Engineer: The target is a STAS domain-containing protein from Oxalobacteraceae, possibly just one domain of it, and the binder is an antibody Fv.

Target sequence: MTMAIQDGTLACAGALTVEEAETLLQMIQTDGVVAVDLAGCEQVHAACLQVLMAARLPIAGWPLNNELARWLRAALHFQGA

Starting binder: VH: QVQLQESGPGLVKPSETLSLTCTVSGFAVGFNQWHWVRQAPGKGLEWLGVISGGGDTLYNTPFTSRLTISVDTSKNQFSLKLSSVTAADTAVYYCARDFFQALDHWGQGTLVTVSS VL: EIVLTQSPDFQSVTPKEKVTITCRASQSIDNNLHWYQQKPDQSPKLLIKHTSTLESGIPSRFSGSGSGTDFTLTINSLEAEDAATYYCQQSYDGRITFGQGTKLEIK

The predicted pose of the binder on its target:
Amino acid sequence: MTMAIQDGTLACAGALTVEEAETLLQMIQTDGVVAVDLAGCEQVHAACLQVLMAARLPIAGWPLNNELARWLRAALHFQGA
Amino acid sequence: QVQLQESGPGLVKPSETLSLTCTVSGFAVGFNQWHWVRQAPGKGLEWLGVISGGGDTLYNTPFTSRLTISVDTSKNQFSLKLSSVTAADTAVYYCARDFFQALDHWGQGTLVTVSS
Amino acid sequence: EIVLTQSPDFQSVTPKEKVTITCRASQSIDNNLHWYQQKPDQSPKLLIKHTSTLESGIPSRFSGSGSGTDFTLTINSLEAEDAATYYCQQSYDGRITFGQGTKLEIK
């Protein structure tokens, strides 16, 4: 299981591949989702990143992998803020 | 509601390994980052390290040679091992959840005493 | 390593007074500064995240401000239950450090 919603936060874990992009979009559009947590992520495909950028939700957590976290922060840091 | 609880022996002999487990309920350990923090008697808070649900870790520099943090998603637990302990490692050990870059939930803490 | 230095180390205060605690970082940490309250024999409790965002369930008499290297926790109209030790914490680069703590006691 790579995605779950808890307390209004969509938590993501492991690899968000191209296969997860449609599911990510559907879960982000669920009523009550107000944030995304990427702390459990190890990989994020560009398709999933585009979904996250379009959603403009706050990011509740960032991966420990330094290069991945920098890439995600650069893409998501300034949206809607 | 998210709850964290530390467990493990309260007494450890010098030179041995301190081993603690944090049991998480109300939230899946695979999705967030999970921290260990300790507090020596009468002292401040000291961060030990963090683990992601995927097993990536980052340790505070003084502990890199002695500290191992691991996660067991099937038991919804994460654990700490600190090798070669001395009296200086006597402290209350806390586990905590990282949410939005802050530690929003803490266990109640468990005192570990290093003594012969 | 990012060092956080709190001031004062200790303060004896009267109920209903305004209390100010400062935290200074050894380098810019943007707004990645969080505040915790710890009462005797209890776990720390998150009060404020990202400089000024009040955690759910925390009384509005607590507030935070600052940016970069200088941050402030304010307790407006202190209550007796606020006697505790307060810590700042940074999360700027994924590595956590805490300030040394500020102990508030009631006169």

Where do they meet?

Analyst: On a patch of target strands and neighboring loops. All structures and binding effects here are computed predictions, with none measured in a laboratory. With each chain numbered sequentially, VH F31 covers target T2, M3, A4, A11, C12 and A13 on the strands. Other VH residues reach target Q6, T9 and D37, along with loop residues such as A39, A60 and L64. Each round starts from the best design so far, the parent.

Engineer: Is VH D56N, in CDR-H2, likely to make the binder stickier?

Analyst: No, likely less sticky. VH D56 rests against target L64, and with asparagine the complex has no reliable predicted arrangement. The two side chains are similar in size, so the charge may matter, though a leucine contact doesn't explain why.

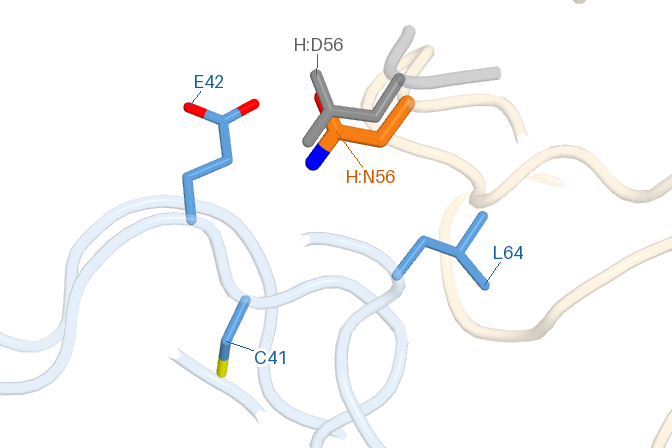
VH D56N near target C41, E42 and L64, with the old side chain gray, the new one orange and target residues blue. Here and below, any dashes link polar atoms that lie close in one sampled model; the text follows the consensus of the predictions, so the two can differ.

Engineer: True or false: VH G26N, F27E and F99V would boost affinity.

Analyst: False; predicted affinity drops sharply. In the parent, VH G26 has no stable contact, F27 in CDR-H1 lies against target Q6, and F99 in CDR-H3 meets target T9. The variant cannot be placed with confidence. Losing two aromatic surfaces is a plausible cause, but the mutations can't be separated.

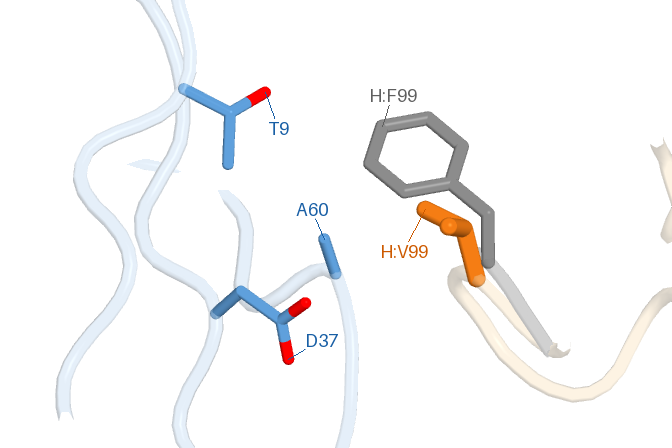
VH F99V, overlaid on the parent's pose, with target T9, D37 and A60.

Engineer: How does VH F100Y, in CDR-H3, change affinity?

Analyst: It probably leaves it about unchanged, so the parent stays. The phenylalanine contacts target P58 and A60 and forms a backbone-to-backbone hydrogen bond with A60. Tyrosine keeps only the A60 packing, which suggests some latitude here.

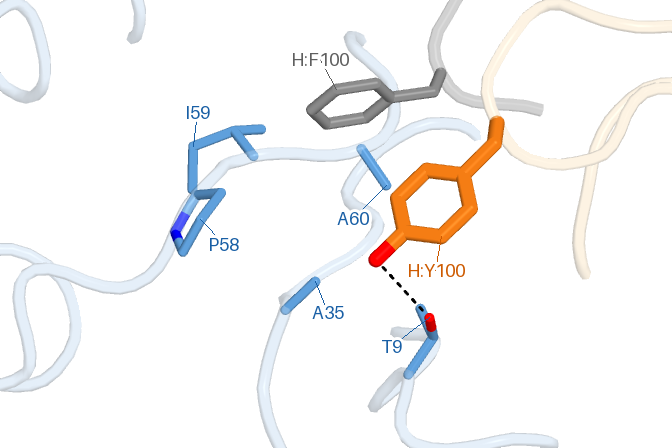
VH F100Y with target T9, A35, P58, I59 and A60.

Engineer: What is the expected effect of VH F31E, in CDR-H1?

Analyst: It is expected to diminish binding greatly. The ring covers the target strand patch around A4, A11 and A13, and no convincing binding mode remains with glutamate. That largely nonpolar surface probably offers little to compensate for burying a charge.

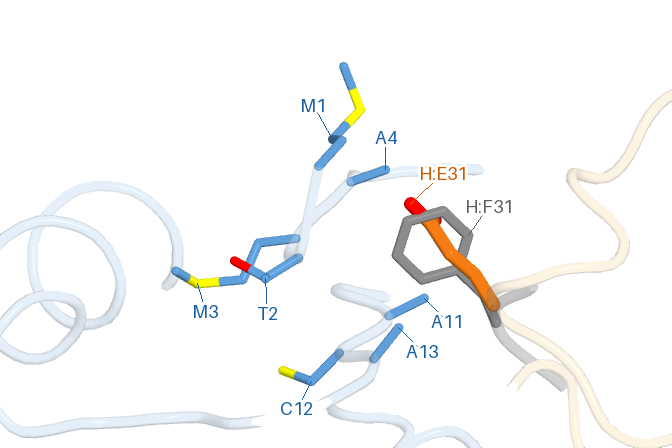
VH F31E, overlaid on the parent's pose, with target M1 to A4 and A11 to A13.

Engineer: Are VH F27G, N32V and Q101W likely to make it stickier?

Analyst: No, likely far less sticky. Glycine removes the ring beside target Q6, and valine cannot make the asparagine side chain's hydrogen bonds, where VH N32 bonds to target D37. Tryptophan adds bulk where CDR-H3 only grazes target A60 and W62. Any of these could explain why the variant's placement becomes uncertain.

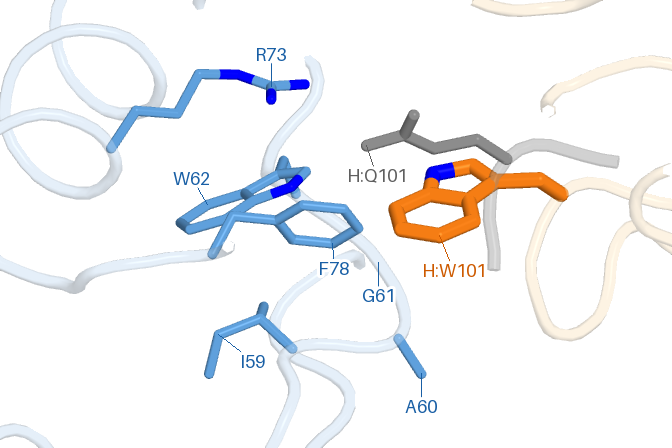
VH Q101W with target I59 to W62, R73 and F78.

Engineer: True or false: VH A28S and Q33S, both in CDR-H1, would boost affinity.

Analyst: False; predicted affinity stays level, and neither is kept. VH position 28 loses a faint contact with target Q6. VH Q33 sits against target A39 and L64 and hydrogen bonds to the W62 backbone, whereas serine just brushes A39. The glutamine's contacts therefore seem dispensable.

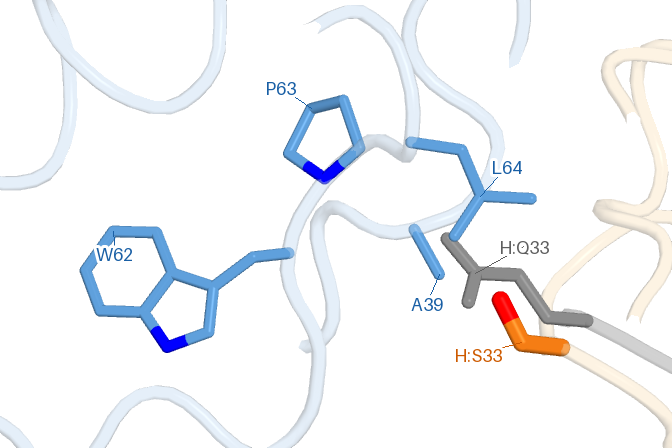
VH Q33S with target A39, W62, P63 and L64.

Engineer: How do VH V50I, T57W and F100R change affinity?

Analyst: They probably leave it much the same, so the parent stands. In CDR-H2, isoleucine preserves the packing of V50 against target L64, and position 57 only skims that leucine before and after. Arginine gives up VH F100's packing and backbone bond for a light touch on target A60. Either that loss costs little or the other mutations offset it.

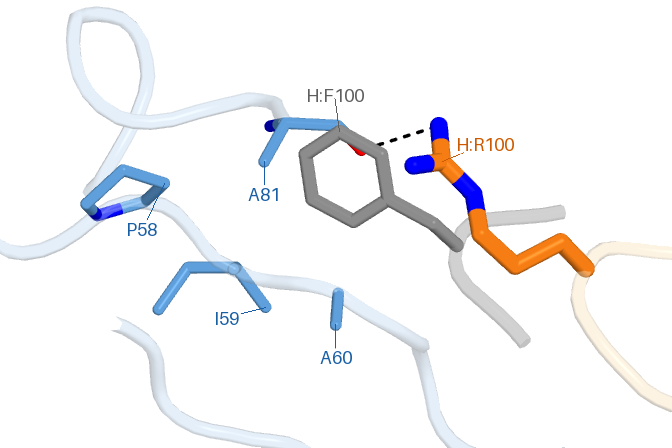
VH F100R with target P58, I59, A60 and A81.

Engineer: What effect should I expect from VH F27H, V50M and S52N?

Analyst: Binding is expected to fall steeply. In the parent, VH F27 meets target Q6, V50 meets target L64, and S52 lies at the edge of target A39 and L64. The variant has no dependable pose. Larger CDR-H2 side chains may crowd the leucine, or histidine may replace phenylalanine poorly.

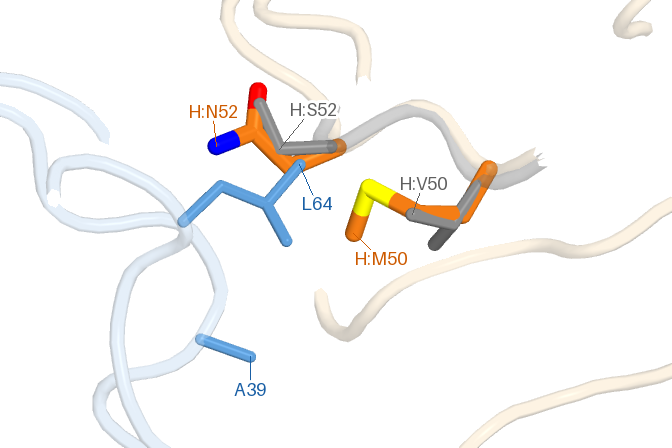
VH S52N and V50M, overlaid on the parent's pose, with target A39 and L64.

Engineer: Are VH F31H and I51D likely to make it stickier?

Analyst: No, likely much less sticky, with no well-defined complex. Histidine puts a more polar ring at the position covering the target strands. VH I51 hardly reaches target L64, but a charge there might disturb the support for CDR-H2. Both could contribute.

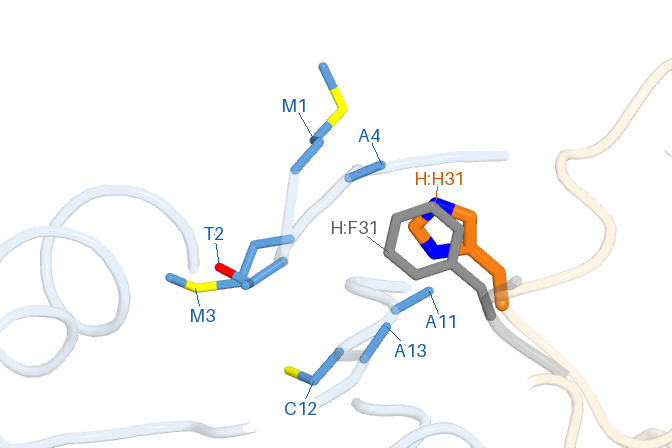
VH F31H, overlaid on the parent's pose, with target M1 to A4 and A11 to A13.

Engineer: True or false: VH F27Y, Q33L and V50M would boost affinity.

Analyst: False; computed affinity goes down a long way, and the docking becomes unreliable. Tyrosine adds a hydroxyl to the ring by target Q6, leucine cannot reproduce glutamine's bond to target W62, and methionine lengthens the side chain facing target L64. VH V50M has now appeared in two poor variants, though never alone.

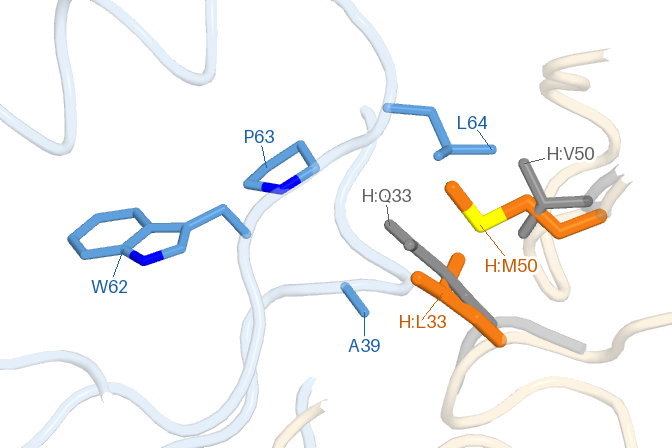
VH Q33L and V50M with target A39, W62, P63 and L64.

Engineer: How does VH G54S, in CDR-H2, change affinity?

Analyst: It probably leaves it unchanged. Glycine scarcely reaches target E42, while serine settles against it. The added contact brings no evident benefit, so the parent keeps glycine.

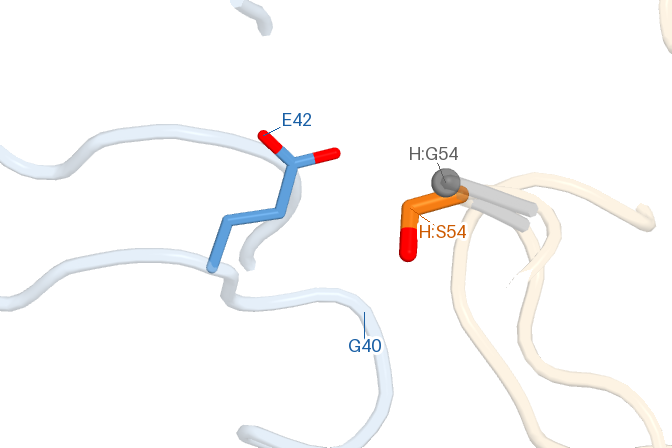
VH G54S with target G40 and E42.

Engineer: What is the expected effect of VH A28S with Q33M?

Analyst: They are expected to diminish binding severely. The parent's contacts with target Q6, A39, W62 and L64 give way to an uncertain pose. VH A28S was tolerated alongside Q33S, which points to the methionine. Perhaps this spot accepts a long side chain only if it can hydrogen bond as glutamine does.

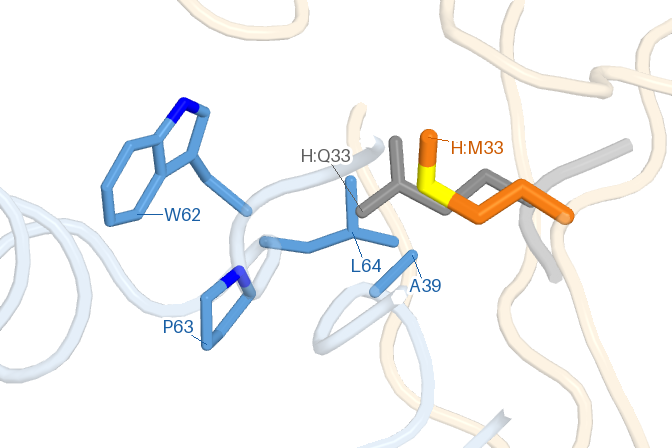
VH Q33M with target A39, W62, P63 and L64.

Engineer: Are VH G26Q and F31W likely to make it stickier?

Analyst: No, likely less sticky, though the drop is smaller than in the rounds with VH F31E or F31H. No trustworthy pose emerges. Tryptophan stays aromatic but may be too large for phenylalanine's place on the strands. VH G26 has no lasting target contact, yet replacing it could alter the loop's shape.

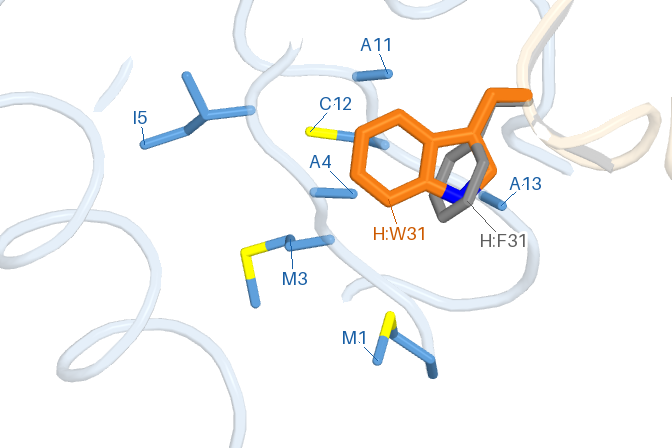
VH F31W, overlaid on the parent's pose, with target M1, M3, A4, I5 and A11 to A13.

Engineer: True or false: VH G30I, in CDR-H1, would boost affinity.

Analyst: True, predicted affinity rises greatly, and this becomes the parent. Glycine only grazes target A13, whereas isoleucine packs against it. The branched side chain probably extends the hydrophobic contact made by neighboring VH F31, and it may also make the loop less flexible.

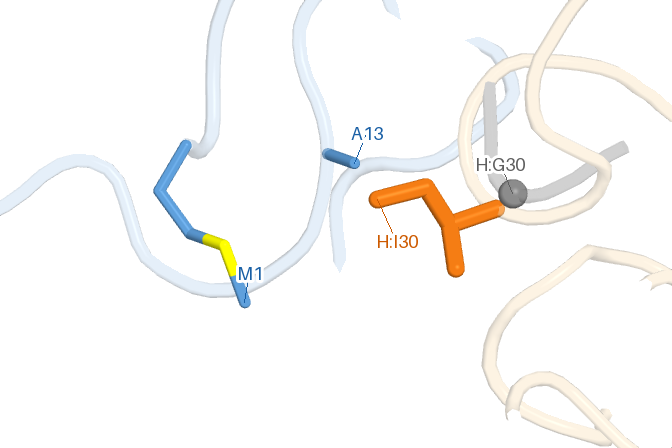
VH G30I with target M1 and A13.

Engineer: How do VH Q33S and F99P change the new parent's affinity?

Analyst: They probably lower it sharply. Here VH Q33 bonds to the backbones of target A39 and W62, and VH F99 leans on target T9; the variant finds no clear placement. Since serine was tolerated in the earlier parent, proline is the likelier cause, as it removes a ring and constrains the CDR-H3 backbone.

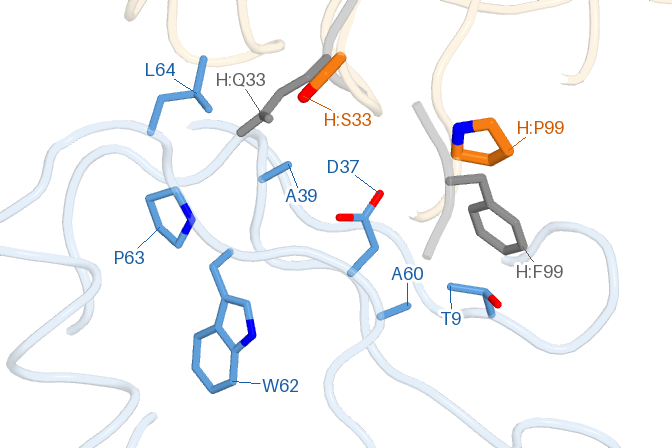
VH Q33S and F99P with target T9, D37, A39, A60 and W62 to L64.

Engineer: What is the expected effect of VH Q33T with VL Y92D and D93E, the latter two in CDR-L3?

Analyst: They are expected to enhance binding, and all three carry forward. Threonine loses glutamine's hydrogen bonds but still contacts target L64. VL position 92 has no consistent contact either way, while the longer VL E93 just reaches target R73, a positively charged helix residue. VH F100 also gains packing against target P58 and I59. The interface may have settled differently, but no single mutation can take the credit.

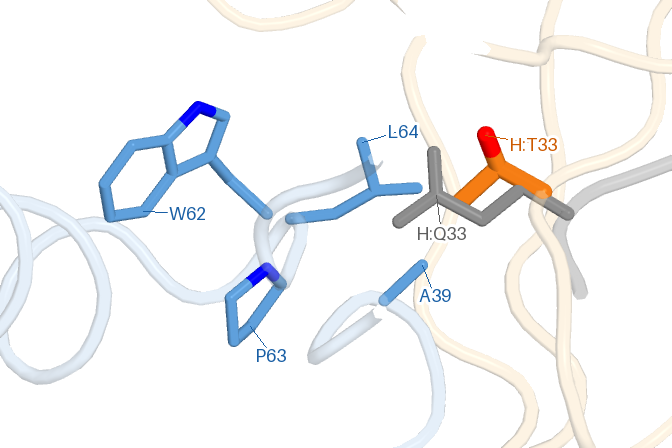
VH Q33T with target A39, W62, P63 and L64.

Engineer: Are VH N32S and VL S91E likely to make it stickier?

Analyst: Yes, likely stickier, and both are kept. VH position 32 trades its hydrogen bond with target D37 for a slight touch on target A39. VL position 91 makes no stable contact before or after, and VH F27 loses a contact it has with target A11 in the parent. These contacts don't explain the gain.

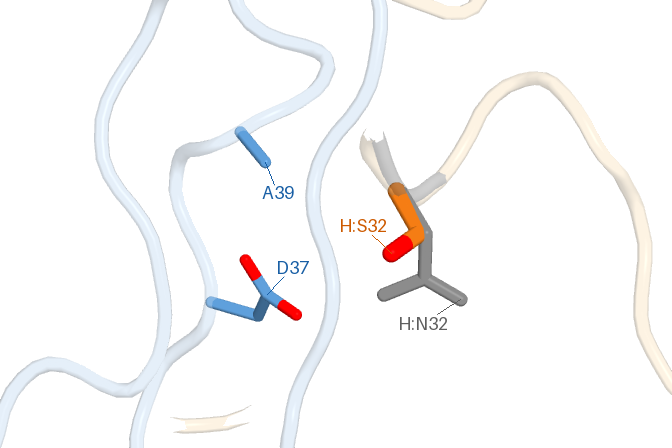
VH N32S with target D37 and A39.

Engineer: Which design is best overall?

Analyst: That last one, carrying VH G30I, N32S and Q33T with VL S91E, Y92D and D93E. It is predicted to bind far better than the start, and its interface is modelled with confidence.

Final binder: VH: QVQLQESGPGLVKPSETLSLTCTVSGFAVIFSTWHWVRQAPGKGLEWLGVISGGGDTLYNTPFTSRLTISVDTSKNQFSLKLSSVTAADTAVYYCARDFFQALDHWGQGTLVTVSS VL: EIVLTQSPDFQSVTPKEKVTITCRASQSIDNNLHWYQQKPDQSPKLLIKHTSTLESGIPSRFSGSGSGTDFTLTINSLEAEDAATYYCQQEDEGRITFGQGTKLEIK

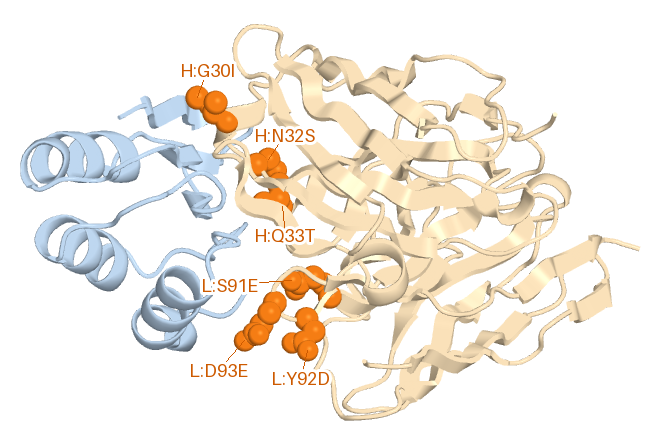
The final complex, with the target pale blue, the binder pale orange and side chains that differ from the start as orange spheres.

Engineer: So what does this target want from a binder?

Analyst: The predictions most clearly favor hydrophobic cover for its strands: phenylalanine at VH 31, and beside it isoleucine at VH 30, which ends up against target T2 and A13. Single mutations support both choices.

Around target L64, the best design places VH T33, V50, S52 and D56. Small polar side chains suit position 33, and aspartate is favored over asparagine at 56. VH F27 lies on target Q6, while VH F99 and F100 cover target A60. Keeping the rings at 27 and 99 looks prudent, although they only ever change in combinations; position 100 is more forgiving. An acidic CDR-L3 accompanies two gains, and VL E93 finishes in a salt bridge with target R70, though its own contribution is not isolated.

The predictions argue against a negative charge at VH 31 and methionine at VH 33, and less directly against other rings at 31, leucine at 33, methionine at 50 and proline at 99.